# Recognition of holo-[acyl-carrier-protein] synthase by a helical minibinder

The target was holo-[acyl-carrier-protein] synthase from Chlorobiaceae, the enzyme that attaches a phosphopantetheine arm to acyl carrier protein. The site comprised helices and an adjoining glycine-rich loop, with aromatic side chains lying among charged ones.

Target sequence: MVNHCDIGVDIVDIRRIRKSFEKYGDSFLRRVLTEKEISYCKGKKDMMPSVAARFAAKEAISKAVGSGISGGFSWRSVEIDNDEHGKPFMRVLDRSLGIQDSSISLSLSHDGDYAVAFVQIEC

Starting binder, 71 residues: MSRLERVFEAFAEEIRRIAGEDAERYLAMLENRRREIDSPEDAIMVFEIIGGDSEEYEEAAERLRREFLGQ

The two are predicted to dock like this:
């Protein structure tokens, strides 16, 4: 049924994300995140874990698509959102990637100084 | 060659020098983000983001900022 499914994983040091935000401010956020993601993260007491997790998710999907997709991938080609139960999921914004939102499974976690994201693409 | 193209060429050189066997992956990451980059400053920020917490990439970014941004 599913053939050549890809997975991607990325681990991000939250302190690195914090350093980037201290250096570049909102320019860093807008380069990586959508406005919806920025609003969500800024609603947190400390937004950096949420920013780091979303950066990790974007890196993870980039790894999962690797060389198996035509067209360019950028951090803003996808958007992490939350369903009615608060569960994160990934929305595809750049339709030229040829990936359906429904084919992407996403898991996020953070602990201490690190955030991790795992994605799986079903073919 | 445009100024932005020269910045991308300089990035490619630094990535090949620093990343060794990982160079192809980092170059692909840069190329994938290229269409959203309109200025040398944004390009250098993207380079630092790709480089993570590596001192080698941080030092390279400082050289690029001096060369292309006068900082």
């Amino acid at each position: 049924m599913v053939n050549h499914c890809d997975i991607g994983v990325d681990i991000v040091d939250i302190r690195r994300i914090r350093k980037s935000f201290e250096k570049y401010g909102d320019s860093f956020l807008r380069r990586v995140l959508t406005e919806k993601e920025i609003s969500y993260c800024k609603g947190k007491k400390d937004m950096m874990p949420s920013v780091a997790a979303r950066f990790a998710a974007k890196e993870a999907i980039s790894k999962a698509v690797g060389s198996g997709i035509s067209g360019g991938f950028s951090w803003r080609s996808v958007e992490i959102d939350n369903d009615e139960h608060g569960k994160p999921f990934m929305r595809v914004l750049d339709r030229s990637l040829g990936i359906q939102d429904s084919s992407i499974s996403l898991s996020l976690s953070h602990d201490g100084d690190y955030a991790v994201a795992f994605v799986q693409i079903e073919c | 060659m445009s100024r932005l193209e020269r910045v991308f060429e300089a990035f490619a050189e630094e990535i090949r020098r620093i990343a060794g066997e990982d160079a192809e992956r980092y170059l692909a990451m840069l190329e994938n983000r290229r269409r959203e980059i309109d200025s040398p400053e944004d390009a250098i920020m993207v380079f630092e983001i790709i480089g993570g917490d590596s001192e080698e990439y941080e030092e390279a970014a400082e050289r690029l900022r001096r060369e292309f941004l006068g900082q």

In the starting complex, binder helix 3 lay against target Tyr24, Phe28, Arg31, Phe55 and Trp75, while helix 2 ran past the target loop around Phe73. All structures and binding outcomes described here were computed, and none was measured in an experiment. Each design was made from the current lead, the best variant up to that point.

## N32I

Asn32, in binder helix 2, rested against target Gly72 and Phe73. With isoleucine there, computed binding stayed about level, and the starting design remained the lead. Ile32 lay against target Gly71 and Gly72, apparently trading one modest loop contact for another.

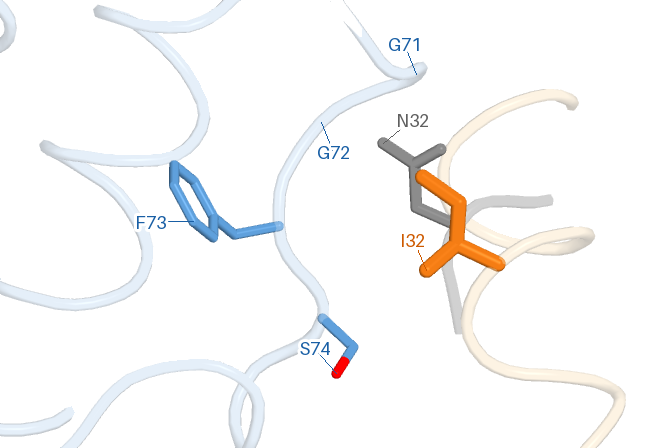
N32I beside target Gly71 to Ser74, with the old side chain gray, the new one orange and target residues blue. These views use one predicted model apiece and draw its polar contacts as dashes; the text counts only contacts that most of the models share.

## R33V and D53G

Arg33 in helix 2 formed a salt bridge with target Glu59 and touched Ser74 and Trp75; Asp53, in a binder loop, sat near target Asp13. Computed binding went up, and this design became the current lead. Val33 only grazed target Ser74, and Gly53 target Arg16, while binder Glu58 gained a salt bridge to target Lys19. Relief of repulsion between the aspartates may have helped, but neither edit was tested alone.

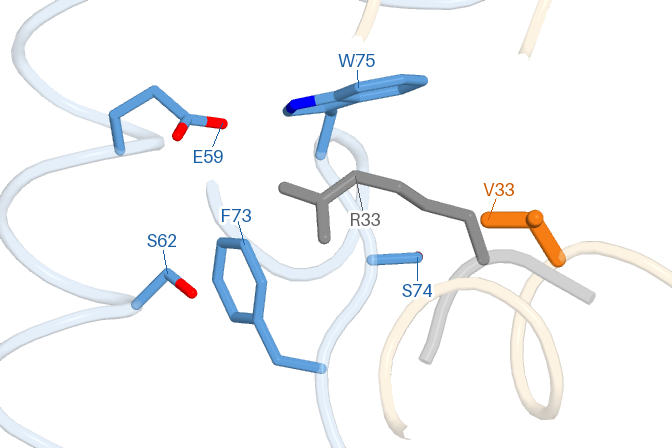
R33V with target Glu59, Ser74 and Trp75.

## Y26K

Tyr26 in helix 2 was hydrogen-bonded to target Glu59. Lysine was predicted to strengthen binding greatly, and the edit was carried forward. Lys26 scarcely reached Glu59, but binder Val33 now met target Trp75, and binder Met45 met target Phe28. Removing the ring may have let the helices settle, with the positive charge suiting the nearby carboxylate.

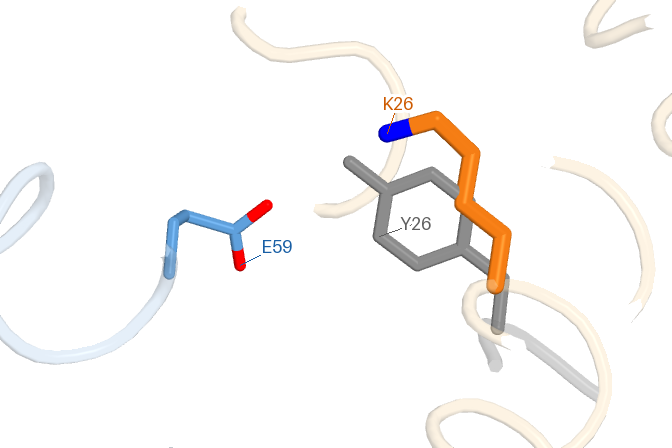
Y26K beside target Glu59.

## V46A and E48P

In helix 3, Val46 contacted target Arg31 and Trp75, while Glu48 paired with target Lys23 and hydrogen-bonded to Tyr24. Computed binding went down sharply, and both edits were dropped. Ala46 merely brushed Arg31, and Pro48 had no lasting contact. Proline lacks an amide hydrogen, so it may also have disturbed the helix.

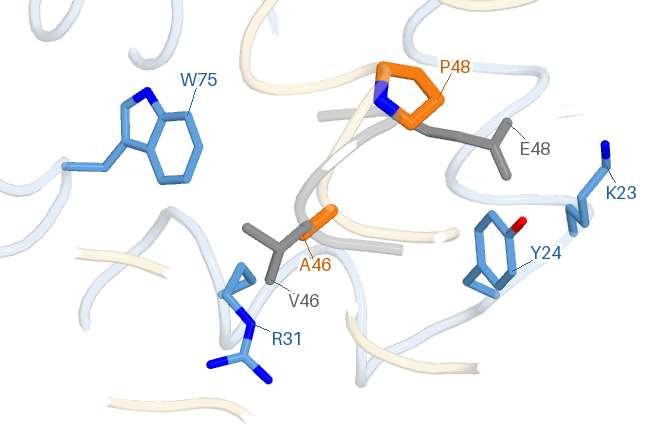
V46A and E48P with target Lys23, Tyr24, Arg31 and Trp75.

## N32D and I50H

In the current lead, Asn32 hydrogen-bonded to the backbone of target Phe73, and Ile50 in helix 3 leaned on target Trp75. The pair was predicted to weaken binding severely and was discarded. Both new residues kept their neighbours, but Asp32 lost the hydrogen bond. That loss, or a polar imidazole against the tryptophan, could have been responsible.

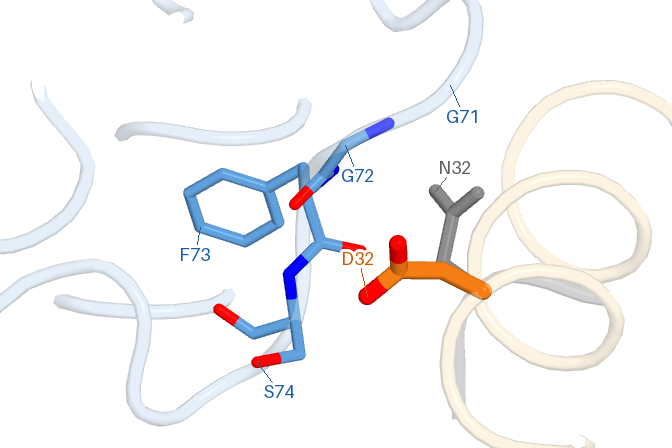
N32D beside target Gly71 to Ser74.

## I37V

Ile37, in a binder loop, made only glancing contact with target Arg31. Valine left computed binding essentially unchanged, and the lead stood. Its contact was equally faint, suggesting that the deleted methyl group had contributed little.

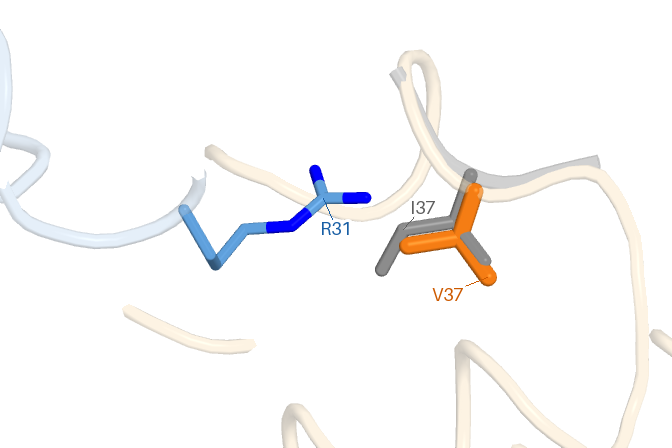
I37V near target Arg31.

## M29R and E58Y

Met29 in helix 2 lay on target Phe73 and Trp75; Glu58 in helix 4 paired with target Lys19. Computed binding went down steeply, so neither edit was kept. Arg29 left Phe73 and bonded to target Glu59 and Ser62, while binder Arg25 lost its hold on Ser62. Tyr58 touched Lys19 without an ion pair. The new polar contacts apparently could not repay these losses.

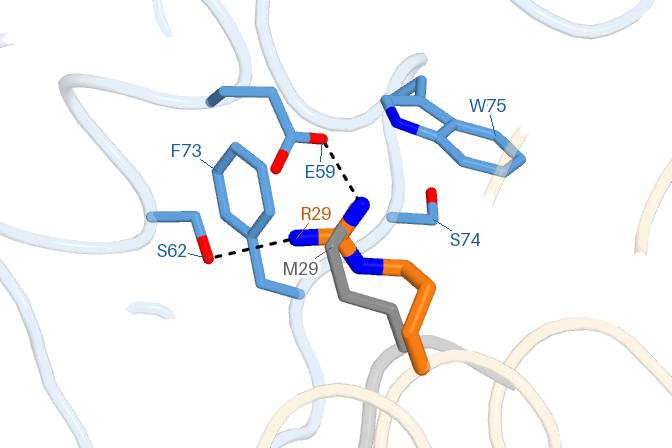
M29R with target Glu59, Ser62, Phe73 and Trp75.

## R25H and E58Y

Arg25 in helix 2 bridged to target Glu59, hydrogen-bonded to Ser62 and lay against Lys63. Replacing it together with Glu58, the partner of target Lys19, was predicted to weaken binding, and the lead was retained. His25 hydrogen-bonded to Glu59 and Ser62, and Tyr58 touched target Lys19 and Lys23. The probable cost was a salt bridge at each position.

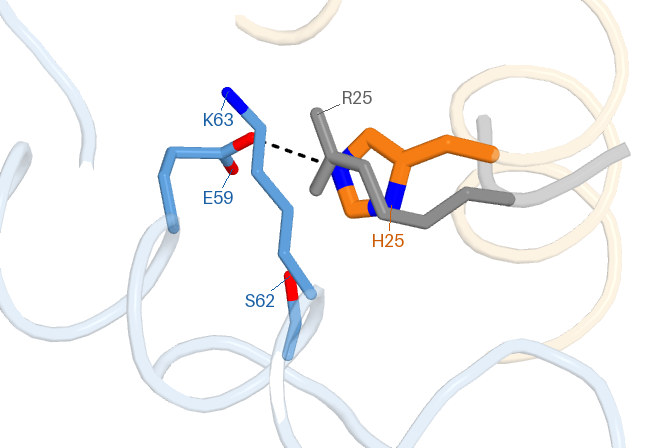
R25H with target Glu59, Ser62 and Lys63.

## I37Y and V46I

Binder Ile37 skimmed target Arg31, and Val46 sat against both that arginine and target Trp75. With the larger residues, computed binding went down, and the design was set aside. Tyr37 found no stable partner, while Ile46 kept both neighbours. Binder Val33 lost Trp75, perhaps through crowding, though the contacts gave no clear explanation.

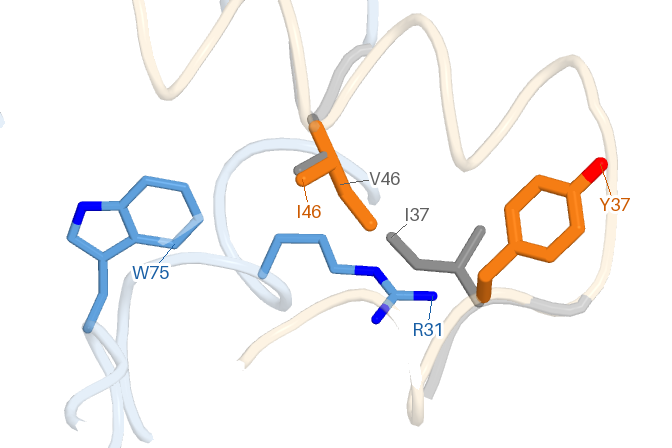
V46I and I37Y with target Arg31 and Trp75.

## N32S and E58D

These edits shortened binder Asn32, bonded to the target Phe73 backbone, and binder Glu58, paired with target Lys19. They were predicted to weaken binding and were not adopted. Ser32 hardly reached the loop, and Asp58 switched its salt bridge to target Arg16. Reach may have mattered at either position.

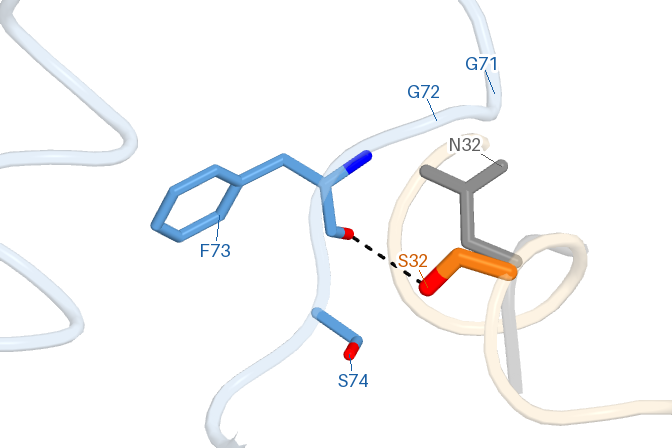
N32S beside target Gly71 to Ser74.

## I49L and E58G

Ile49 in helix 3 nestled among target Phe28, Arg31, Val32, Phe55 and Trp75, while binder Glu58 held target Lys19. Computed binding went down markedly, leaving the lead in place. Leu49 lost Phe55, and Gly58 made no persistent contact. Altered branching, the missing salt bridge and glycine's poor helix propensity could each have contributed.

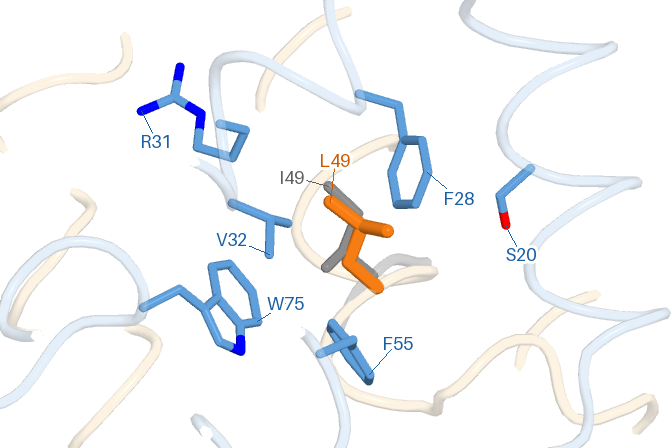
I49L among target Phe28, Arg31, Val32, Phe55 and Trp75.

## E36R and I49Y

Glu36 in helix 2 formed a salt bridge with target Arg31, and binder Ile49 occupied the target's aromatic cluster. This combination was predicted to weaken binding greatly and was rejected. The binder could not be placed reliably, so its new contacts were unknown. Repulsion from Arg31 and an oversized ring in the cluster were both plausible causes.

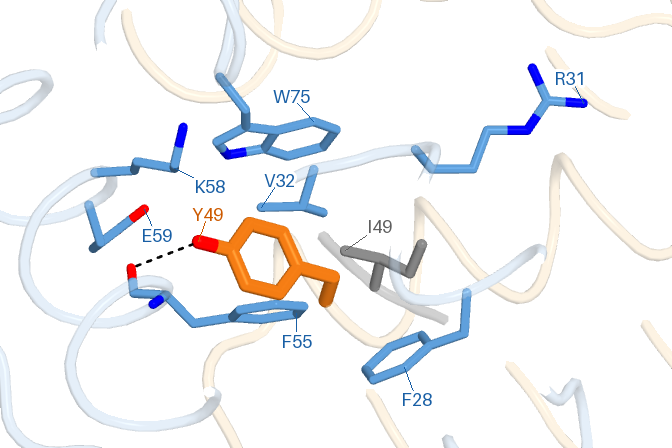
I49Y with target Phe28, Arg31, Phe55 and Trp75.

## R25E and N32T

Binder Arg25 engaged target Glu59, Ser62 and Lys63, and binder Asn32 bonded to the target Phe73 backbone. Computed binding went down, and the lead was unchanged. Glu25 only brushed Ser62 and Lys63; Thr32 lay along the loop without the hydrogen bond. Any benefit of an acid near Lys63 seemed outweighed by the lost polar bonds.

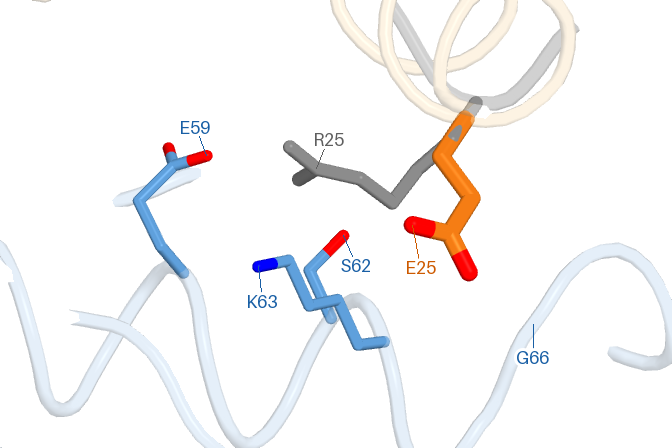
R25E with target Glu59, Ser62 and Lys63.

## S54V and R65I

Ser54, in a binder loop, grazed target Arg16. Arg65 in helix 4 hydrogen-bonded to target Tyr24, close to the like charge of Lys23. The two edits were predicted to weaken binding and were dropped. Neither new side chain held a contact, suggesting that the bond to Tyr24 may have been worth the nearby repulsion.

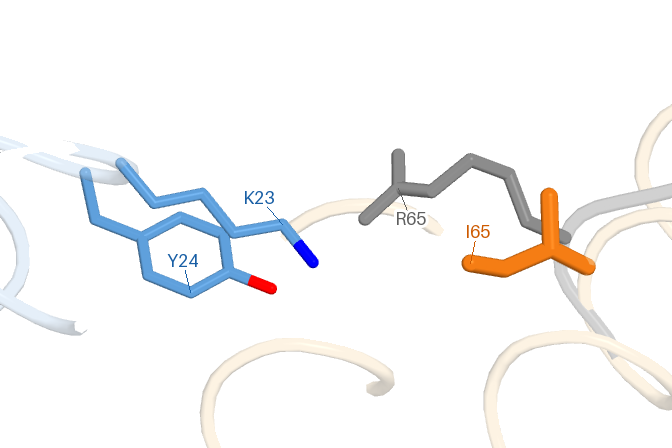
R65I with target Lys23 and Tyr24.

## V7L and N32R

Val7 in helix 1 had no regular target partner, whereas binder Asn32 touched target Gly72 and Phe73. Computed binding went up, making this design the current lead. Arg32 stretched along target Gly71 to Ser74 and hydrogen-bonded to the Gly71 backbone, and binder Met45 regained target Arg31. Broader loop coverage was the likelier cause, although Leu7, still outside the interface, might have acted through the fold.

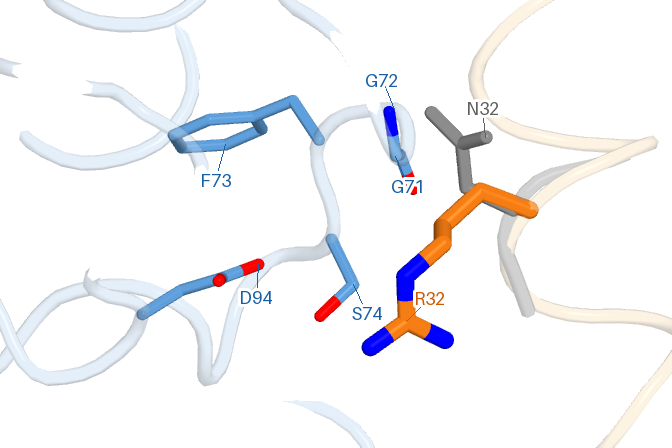
N32R with target Gly71 to Ser74 and Asp94.

## E48R and R65L

Binder Glu48 and Arg65 both hydrogen-bonded to target Tyr24, and Glu48 also paired with target Lys23. The edits were predicted to weaken binding and were not retained. Arg48 kept a bond to Tyr24 but put positive charge beside Lys23, Leu65 lost contact, and binder Glu58 parted from target Lys19. Poorer charge matching probably contributed.

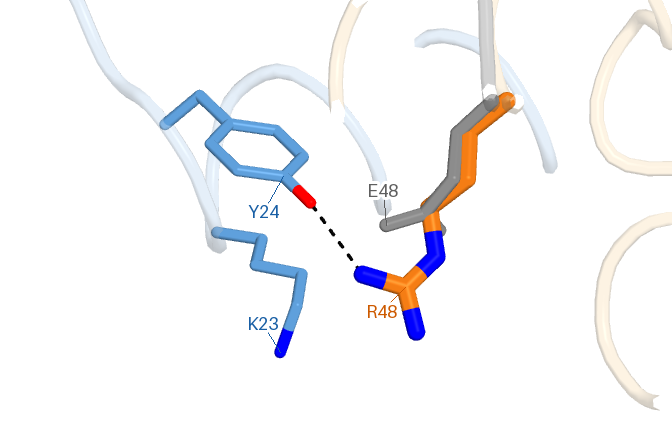
E48R with target Lys23 and Tyr24.

## V46A and G52E

Binder Val46 contacted target Arg31 and Trp75; Gly52, in a binder loop, lightly touched target Arg16 and Phe55. Computed binding held about steady, and the lead stayed. Ala46 barely met Trp75, while Glu52 rested on Phe55 near the like charges of target Asp10 and Glu59. Binder Glu24 gained a hydrogen bond to target Ser67, so gains and losses may have cancelled.

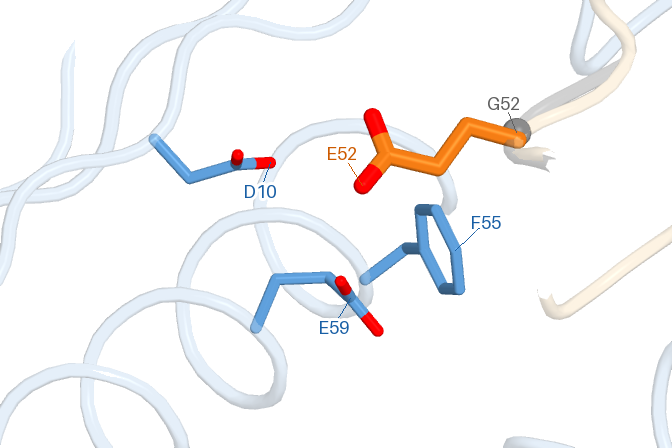
G52E with target Asp10, Phe55 and Glu59.

## K26H and I49F

Binder Lys26 lay just within reach of target Glu59, and binder Ile49 sat in the aromatic cluster. Computed binding went down substantially, and the edits were discarded. The binder shifted: His26 had no steady partner, Phe49 exchanged target Arg31 and Val32 for Arg16 and Ile17, and binder Arg25 lost target Glu59 and Ser62. The bulkier ring may have forced the move, though the loss of lysine's charge could also have mattered.

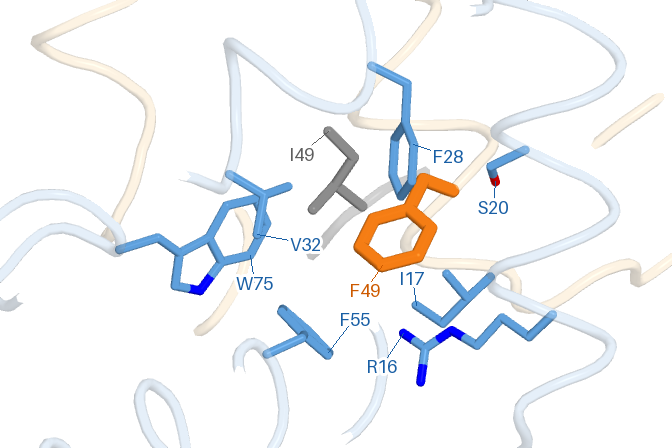
I49F among target Arg16, Ile17, Phe28, Phe55 and Trp75.

## The final design: V7L, Y26K, N32R, R33V and D53G

The best design was the lead established by V7L and N32R, which also carried R33V, D53G and Y26K. Its computed binding was far above that of the start, and its interface was modelled with confidence.

Final sequence: MSRLERLFEAFAEEIRRIAGEDAERKLAMLERVRREIDSPEDAIMVFEIIGGGSEEYEEAAERLRREFLGQ

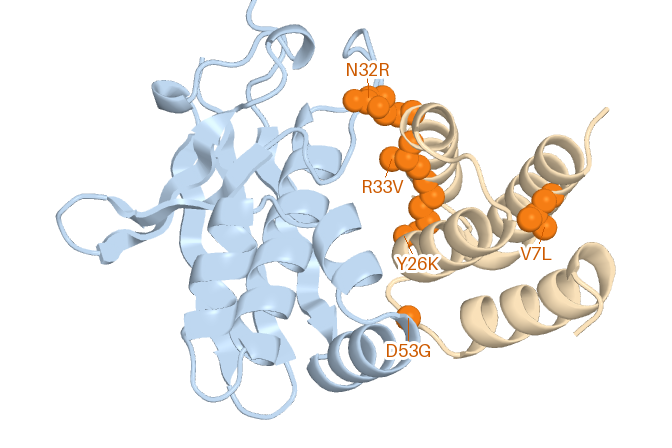
The final complex, with the target pale blue, the binder pale orange and side chains that differ from the start as orange spheres.

## What this target wants from a binder

The predictions favored a nonpolar centre, with binder Met29, Met45, Val46, Ile49 and Ile50 covering the target's aromatic residues around Phe28 and Trp75. Isoleucine appeared best suited to position 49, although each alternative came with a second edit.

Around that centre, they favored matched charges: binder Glu36, Glu48 and Glu58 facing target Arg31, Lys23 and Lys19, respectively, and binder Arg25 facing target Glu59. Arginine also suited binder position 32, along the glycine-rich loop, and position 65, beside target Tyr24. Lysine in place of binder Tyr26 gave the only gain traceable to a single edit.

The predictions argued against proline in helix 3, aromatic rings at binder position 49, polar residues at 29 or 50, and removal or reversal of the paired charges at 25, 36, 48 and 58. These cautions came from double edits, so the share of each position remained uncertain.